# Shaping a minibinder against a LuxR-type protein

The target is an actinomycete protein containing a LuxR-type helix-turn-helix domain.

Target sequence: MERLTRDLPGDLAVLVDLDWQSGTGHALTGKPDWLHEAPLDSLINAHMRVHPLLRHYAHSADRTPLTLDDLADERWWKSEAYHAGKAAIGIDRQLALPLSSRPGQVRGVIMSRTGHGFSDRDLEYAGLARSLLDTVSAHETVTSALTRLADPSELGITVREMAVLALLDEGLTAHAVGSRLRIAERTVVKHKENLYRKLRVHDRVTALNKARALGLLPPPGPRGEQQAAPPNSARARYEAR

Starting binder, 73 residues: MKTIYYLQKFELTTLKGNIIRFSVILPVPEGKEKRLEEFYKKLQKKVDAFNKFEGTDLWKIKLLEQEELFEIN

The site is mostly helical. It runs along target Arg121 to Leu146, flanked by the N-terminal residues and by a patch around Ala166 and Arg180. The binder meets it with a helix and three strands. All structures and outcomes here are computational predictions, not measurements.

## Round 1: Lys46Glu

Lys46, on the binder helix, hydrogen-bonds to target Ser131 and lies against Leu132. The Lys46Glu variant is predicted to associate about as readily as the baseline, our best design so far, and is not kept.

In a shifted pose, Glu46 touches target Leu132 and Thr135, while binder Lys16 reaches target Asp7 and binder Ile72 reaches target Leu167. These gains may offset the lost hydrogen bond.

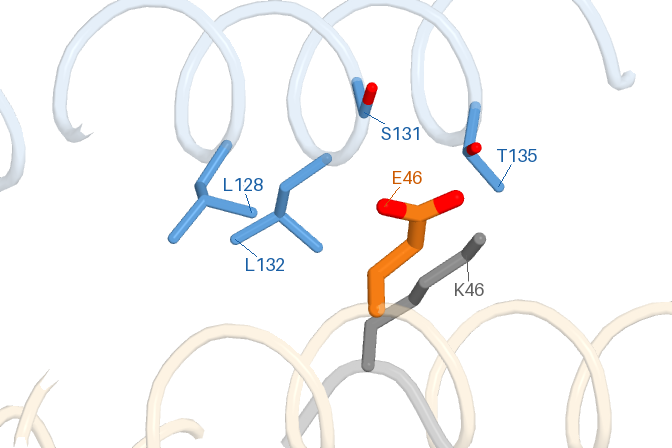
Lys46Glu, with the old side chain gray, the new one orange, and target Leu128, Ser131, Leu132 and Thr135 blue. In every panel, a dashed line is a polar contact in that particular model; only those that persist from model to model count as bonds in the text.

## Round 2: Phe39Ile

Phe39, also on the binder helix, rests against target Thr135 and His139. If the binder undergoes Phe39Ile, the complex is expected to form far less readily.

No reliable pose emerges, and Phe39 stays. The shorter, branched isoleucine probably cannot cover the surface that the ring does.

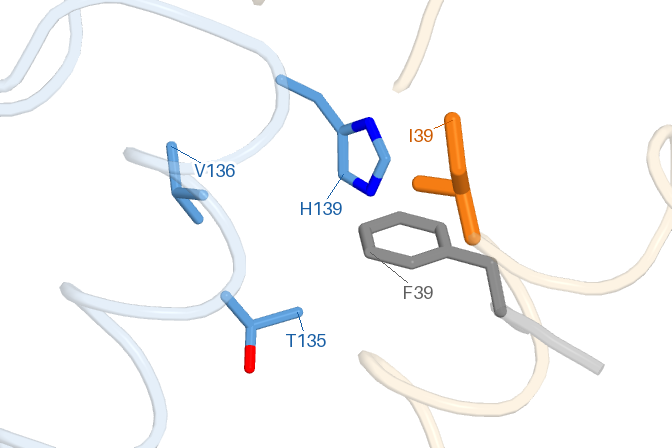
Phe39Ile beside target Thr135, Val136 and His139.

## Round 3: Leu26Phe

Leu26, on the binder's second strand, also touches target His139. If Leu26Phe is introduced, predicted binding stays about the same, so the baseline stands.

Phe26 meets the same histidine and nothing more, which suggests the extra bulk is tolerated but unused.

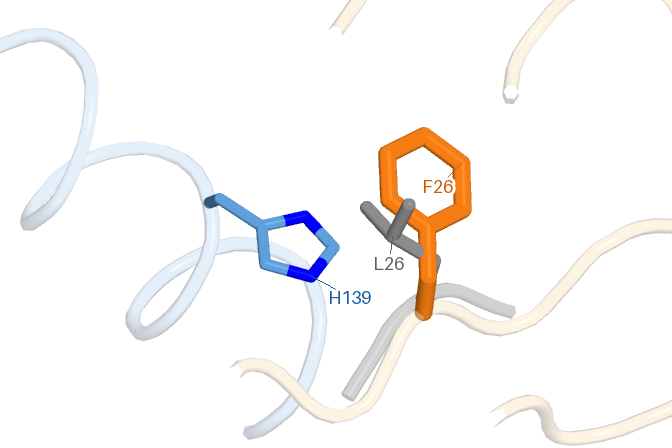
Leu26Phe beside target His139, with the old binder laid onto the new pose.

## Round 4: Lys9Asp

Lys9, on the binder's first strand, forms a salt bridge with target Asp151. Set against the baseline, Lys9Asp is modelled as an equivalent binder and is not adopted.

The pose shifts, and Asp9 finds no steady partner. The bridge seems to be worth little, as is common for charge pairs exposed to water.

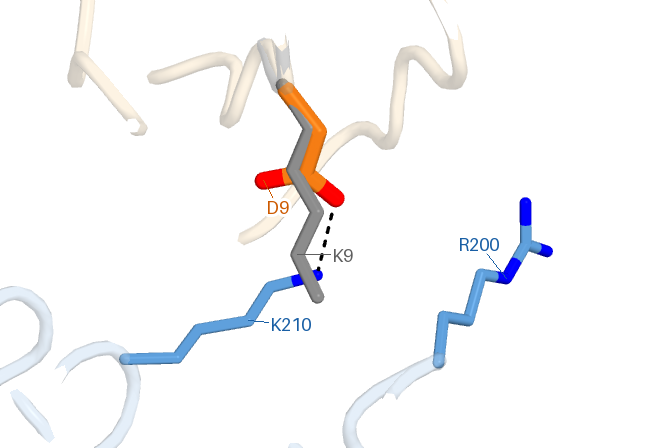
Lys9Asp with target Arg200 and Lys210, the old binder laid onto the new pose.

## Round 5: Ile20Pro and Glu54Met

Binder Ile20, on the second strand, contacts target Glu2, Arg3 and Leu4, while Glu54 on the binder helix pairs with target Arg121. If you make both mutations, predicted binding drops sharply, and we keep neither.

The variant cannot be placed with confidence. Proline lacks an amide hydrogen and could disrupt the strand, and methionine cannot form the salt bridge, but their effects are not separated here.

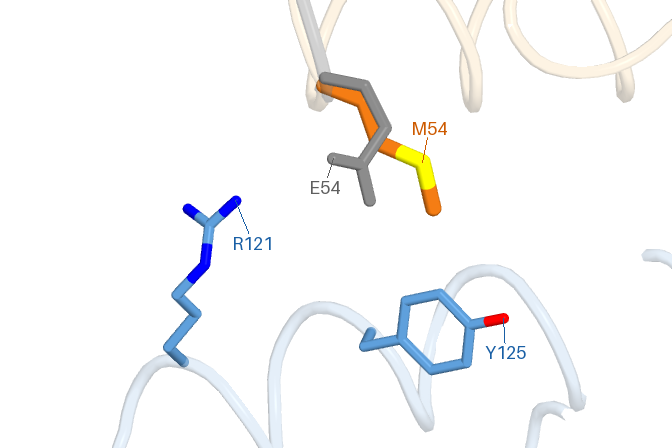
Glu54Met near target Arg121 and Tyr125, with the variant laid onto the earlier pose.

## Round 6: Phe22Tyr

Phe22, on the binder's second strand, sits against target Val136. Computed binding with Phe22Tyr worsens greatly, so Phe22 remains.

One added hydroxyl leaves the model without a convincing pose. The ring likely occupies a snug, nonpolar spot where that group would clash or lack a partner.

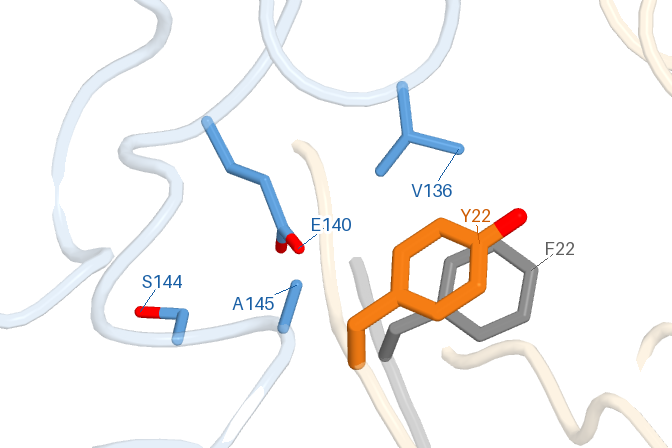
Phe22Tyr among target Val136, Glu140, Ser144 and Ala145.

## Round 7: Ala49Pro

Ala49, on the binder helix, only grazes target Leu128. The Ala49Pro variant is predicted to associate more readily and becomes the baseline.

Pro49 still only grazes that leucine, but the pose shifts and binder Val47 meets target Leu132. Binder Thr14, Glu54 and Trp59 lose their respective contacts with target Asp7, Arg121 and Tyr125. Proline tends to bend helices and may reseat this one; the contacts alone do not explain the gain.

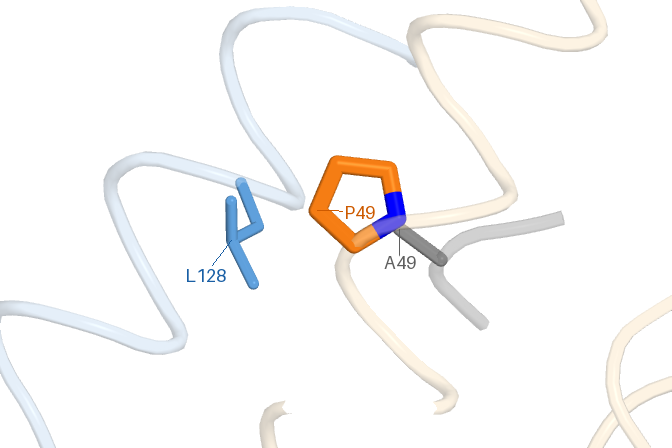
Ala49Pro beside target Leu128.

## Round 8: Val24Asn, Val28Ile and Phe50Met

On the binder's second strand, Val24 touches target His139 and Val28 has no steady partner. Phe50, on the binder helix, covers target Tyr125, Leu128, Ala129 and Leu132. With all three mutations, the complex is expected to form more readily, and they carry forward.

Asn24 keeps the histidine contact, Ile28 remains unengaged, and Met50 gives up only target Leu132. As the pose shifts, binder Leu12 takes up that leucine, and binder Thr14 and Lys16 engage target Asp7 and the Arg6 backbone. Binder Lys42 and Leu43 draw away from target Thr135. Flexible methionine may permit this settling, though no mutation can be credited alone.

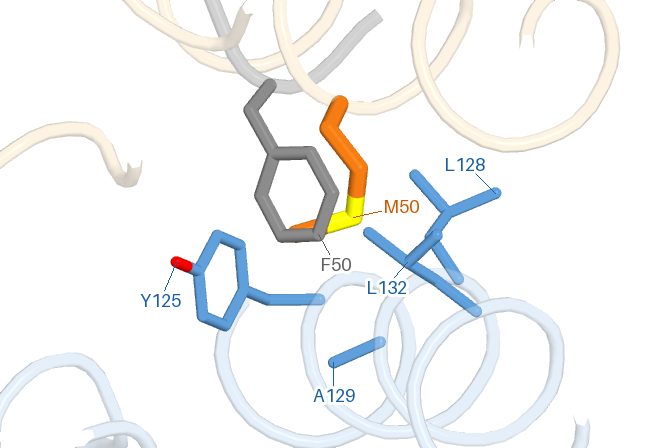
Phe50Met with target Tyr125, Leu128, Ala129 and Leu132.

## Round 9: Leu15Lys and Leu43Ile

Leu15, in a binder loop, brushes target Asp7, and Leu43, on the binder helix, brushes target Thr135. If both mutations are introduced, predicted binding improves, giving a new baseline.

Ile43 now packs against target Thr135, and binder Trp59 reaches target Leu4, although the binder's Ser23 backbone loses a hydrogen bond to target Thr143. Lys15 remains marginal. Closer packing or the lysine's attraction to target Asp7 could each contribute.

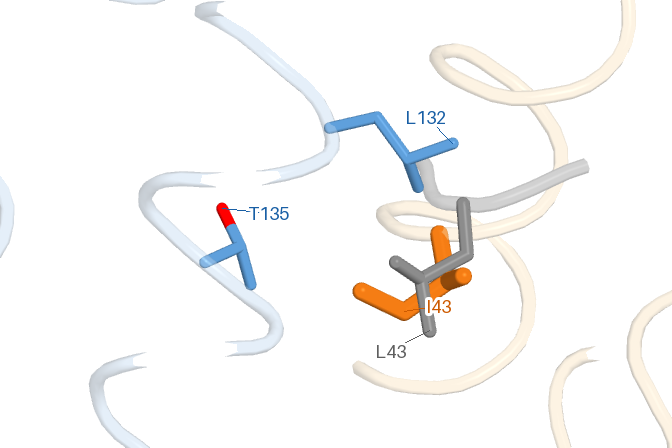
Leu43Ile near target Leu132 and Thr135.

## Round 10: Arg21Gln, Glu54His and Asn73Arg

Binder Arg21, on the second strand, skims target Glu140, and binder Glu54 hydrogen-bonds to target Tyr125. The binder's last residue, Asn73, bonds through its backbone to target Arg180 and touches Arg182. Against the baseline, the variant is modelled as an equivalent binder and is set aside.

Gln21 stays peripheral, His54 touches the tyrosine without the bond, and Arg73 scarcely reaches target Arg180. Binder Trp59 also leaves target Leu4. These interactions appear dispensable.

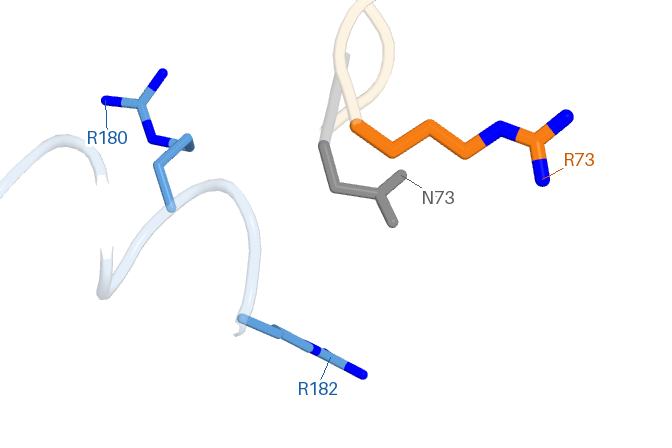
Asn73Arg beside target Arg180 and Arg182.

## Round 11: Phe39Met and Ile72Val

Binder Phe39 covers target Thr135 and His139, while Ile72, on the binder's third strand, nestles among target Leu167, Arg180 and Leu181. If you make both mutations, predicted binding goes down, and the baseline stands.

Met39 retains only the histidine, and Val72 has no steady contact. The shifted pose returns binder Lys42 to target Thr135 but costs other contacts, including a backbone bond between binder Ser23 and target His139. Reduced packing at either mutated position could be responsible.

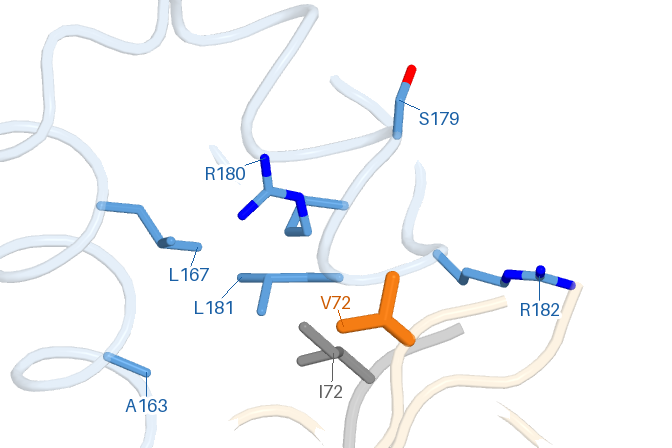
Ile72Val with target Ala163, Leu167, Arg180 and Leu181.

## Round 12: Pro27Lys, Lys46Leu and Trp59Arg

Pro27, on the binder's second strand, has no steady partner. Binder Lys46 bonds to target Ser131 and touches Leu132 and Thr135, while Trp59, in a binder loop, spans target Leu4, Asp7 and Leu132. Computed binding with these mutations worsens greatly, and all are dropped.

No dependable pose results. Putting a charge against two leucines is a plausible cause, but so is losing the serine bond or the proline's backbone restraint.

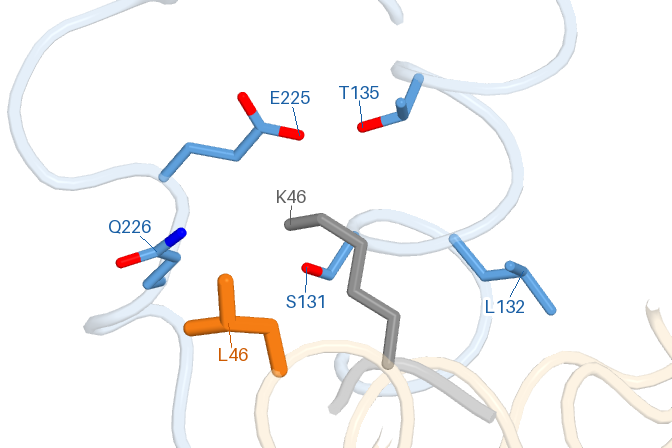
Lys46Leu near target Ser131, Leu132 and Thr135, with the variant laid onto the earlier pose.

## Round 13: Val47Met and Ile72Val

Val47, on the binder helix, touches target Leu132, and binder Ile72 contacts target Leu167, Arg180 and Leu181. This variant is predicted to associate far less readily and is discarded.

Its placement is uncertain. The loss exceeds that of round 11, which shares Ile72Val, hinting that methionine crowds position 47, though neither mutation is tested alone.

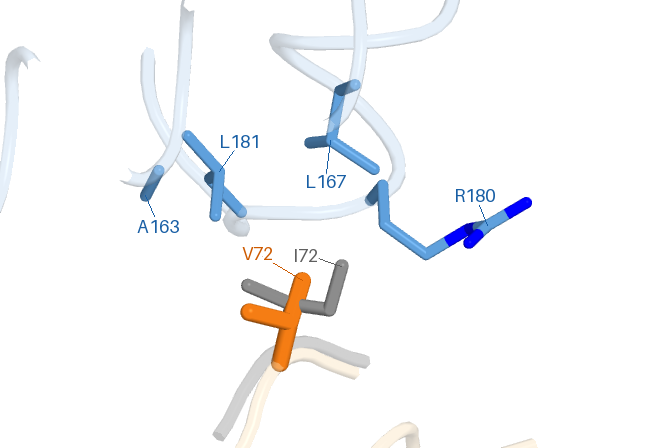
Ile72Val near target Ala163, Leu167, Arg180 and Leu181, with the variant laid onto the earlier pose.

## Round 14: Asn18Tyr and Ile72Glu

Asn18, on the binder's second strand, hydrogen-bonds to target Asp7 and the Arg3 backbone. Binder Ile72 occupies the patch at target Leu167 and Leu181. With both mutations, the complex is expected to form less readily, so neither is kept.

Tyr18 lies against target Arg3 and Arg6, bonding to the latter, while Glu72 disengages. The pose shifts, and despite new hydrogen bonds nearby, binder Ser23 loses its backbone pairing with target His139. A carboxylate probably suits the leucines poorly, and the asparagine's lost bonds may also matter.

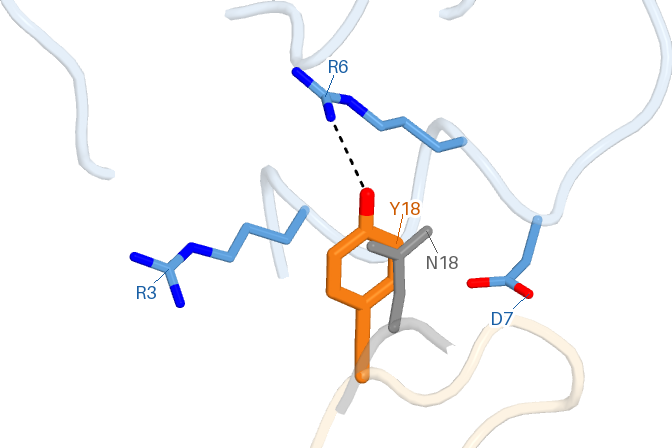
Asn18Tyr with target Arg3, Arg6 and Asp7.

## Round 15: Lys42Asn, Phe53Tyr and Phe70Tyr

On the binder helix, Lys42 grazes target Thr135, and Phe53 lies among target Arg121, Glu124, Tyr125 and Leu128. Phe70, on the binder's third strand, covers target Val159, Met162 and Ala163. If all three mutations are introduced, predicted binding weakens sharply, and the baseline stands.

Asn42 has no steady contact, Tyr53 keeps the same neighbours, and Tyr70 hardly reaches target Val159. Among smaller changes, binder Lys46 leaves target Thr135. Lost nonpolar packing at position 70 is the likeliest cause, but it is not isolated.

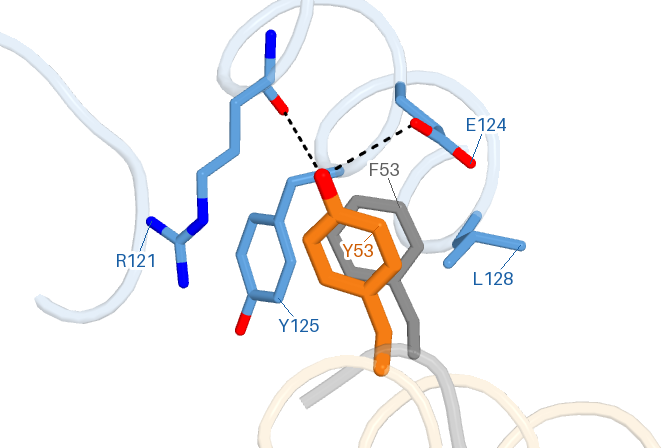
Phe53Tyr among target Arg121, Glu124, Tyr125 and Leu128.

## The final design and what the target wants

The best design comes from round 9. It carries Leu15Lys, Val24Asn, Val28Ile, Leu43Ile, Ala49Pro and Phe50Met, and is predicted to bind far better than the start, with a confidently modelled interface.

Final sequence: MKTIYYLQKFELTTKKGNIIRFSNILPIPEGKEKRLEEFYKKIQKKVDPMNKFEGTDLWKIKLLEQEELFEIN

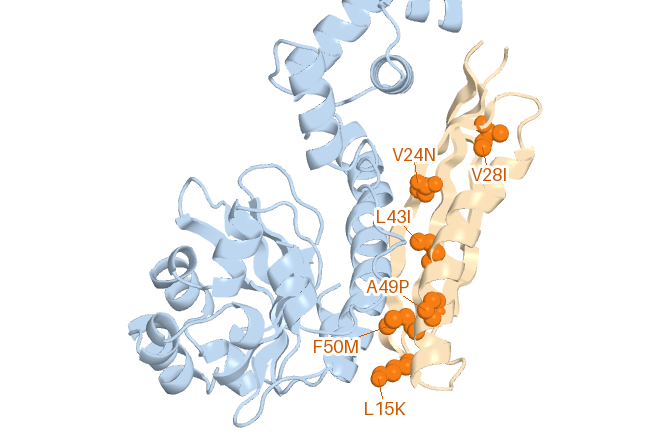
The final complex, with the target pale blue, the binder pale orange and the mutated side chains as orange spheres.

The predictions favor a largely nonpolar helical face against target Arg121 to His139, supplied by binder Phe39, Ile43, Val47, Pro49, Met50 and Phe53. Alongside it, binder Phe22 covers target Val136, and the binder's Ser23 backbone pairs with target His139. Single mutations give the clearest support to phenylalanine at 22 and 39 and proline at 49.

On the flanks, the evidence comes from combined mutations. It favors hydrophobic binder Ile20 and Trp59 against target Leu4, hydrogen-bonding binder Asn18 beside target Asp7, and bulky, nonpolar binder Phe70 and Ile72 at target Met162 and Leu167.

Binder positions 9, 26 and 46 tolerate the single mutations tried, without predicted gain. The changes to avoid are adding a hydroxyl at 22 or removing the ring at 39 and, less certainly, placing proline at 20, lengthening 47, shortening 72, or bringing polarity or charge to 59, 70 or 72.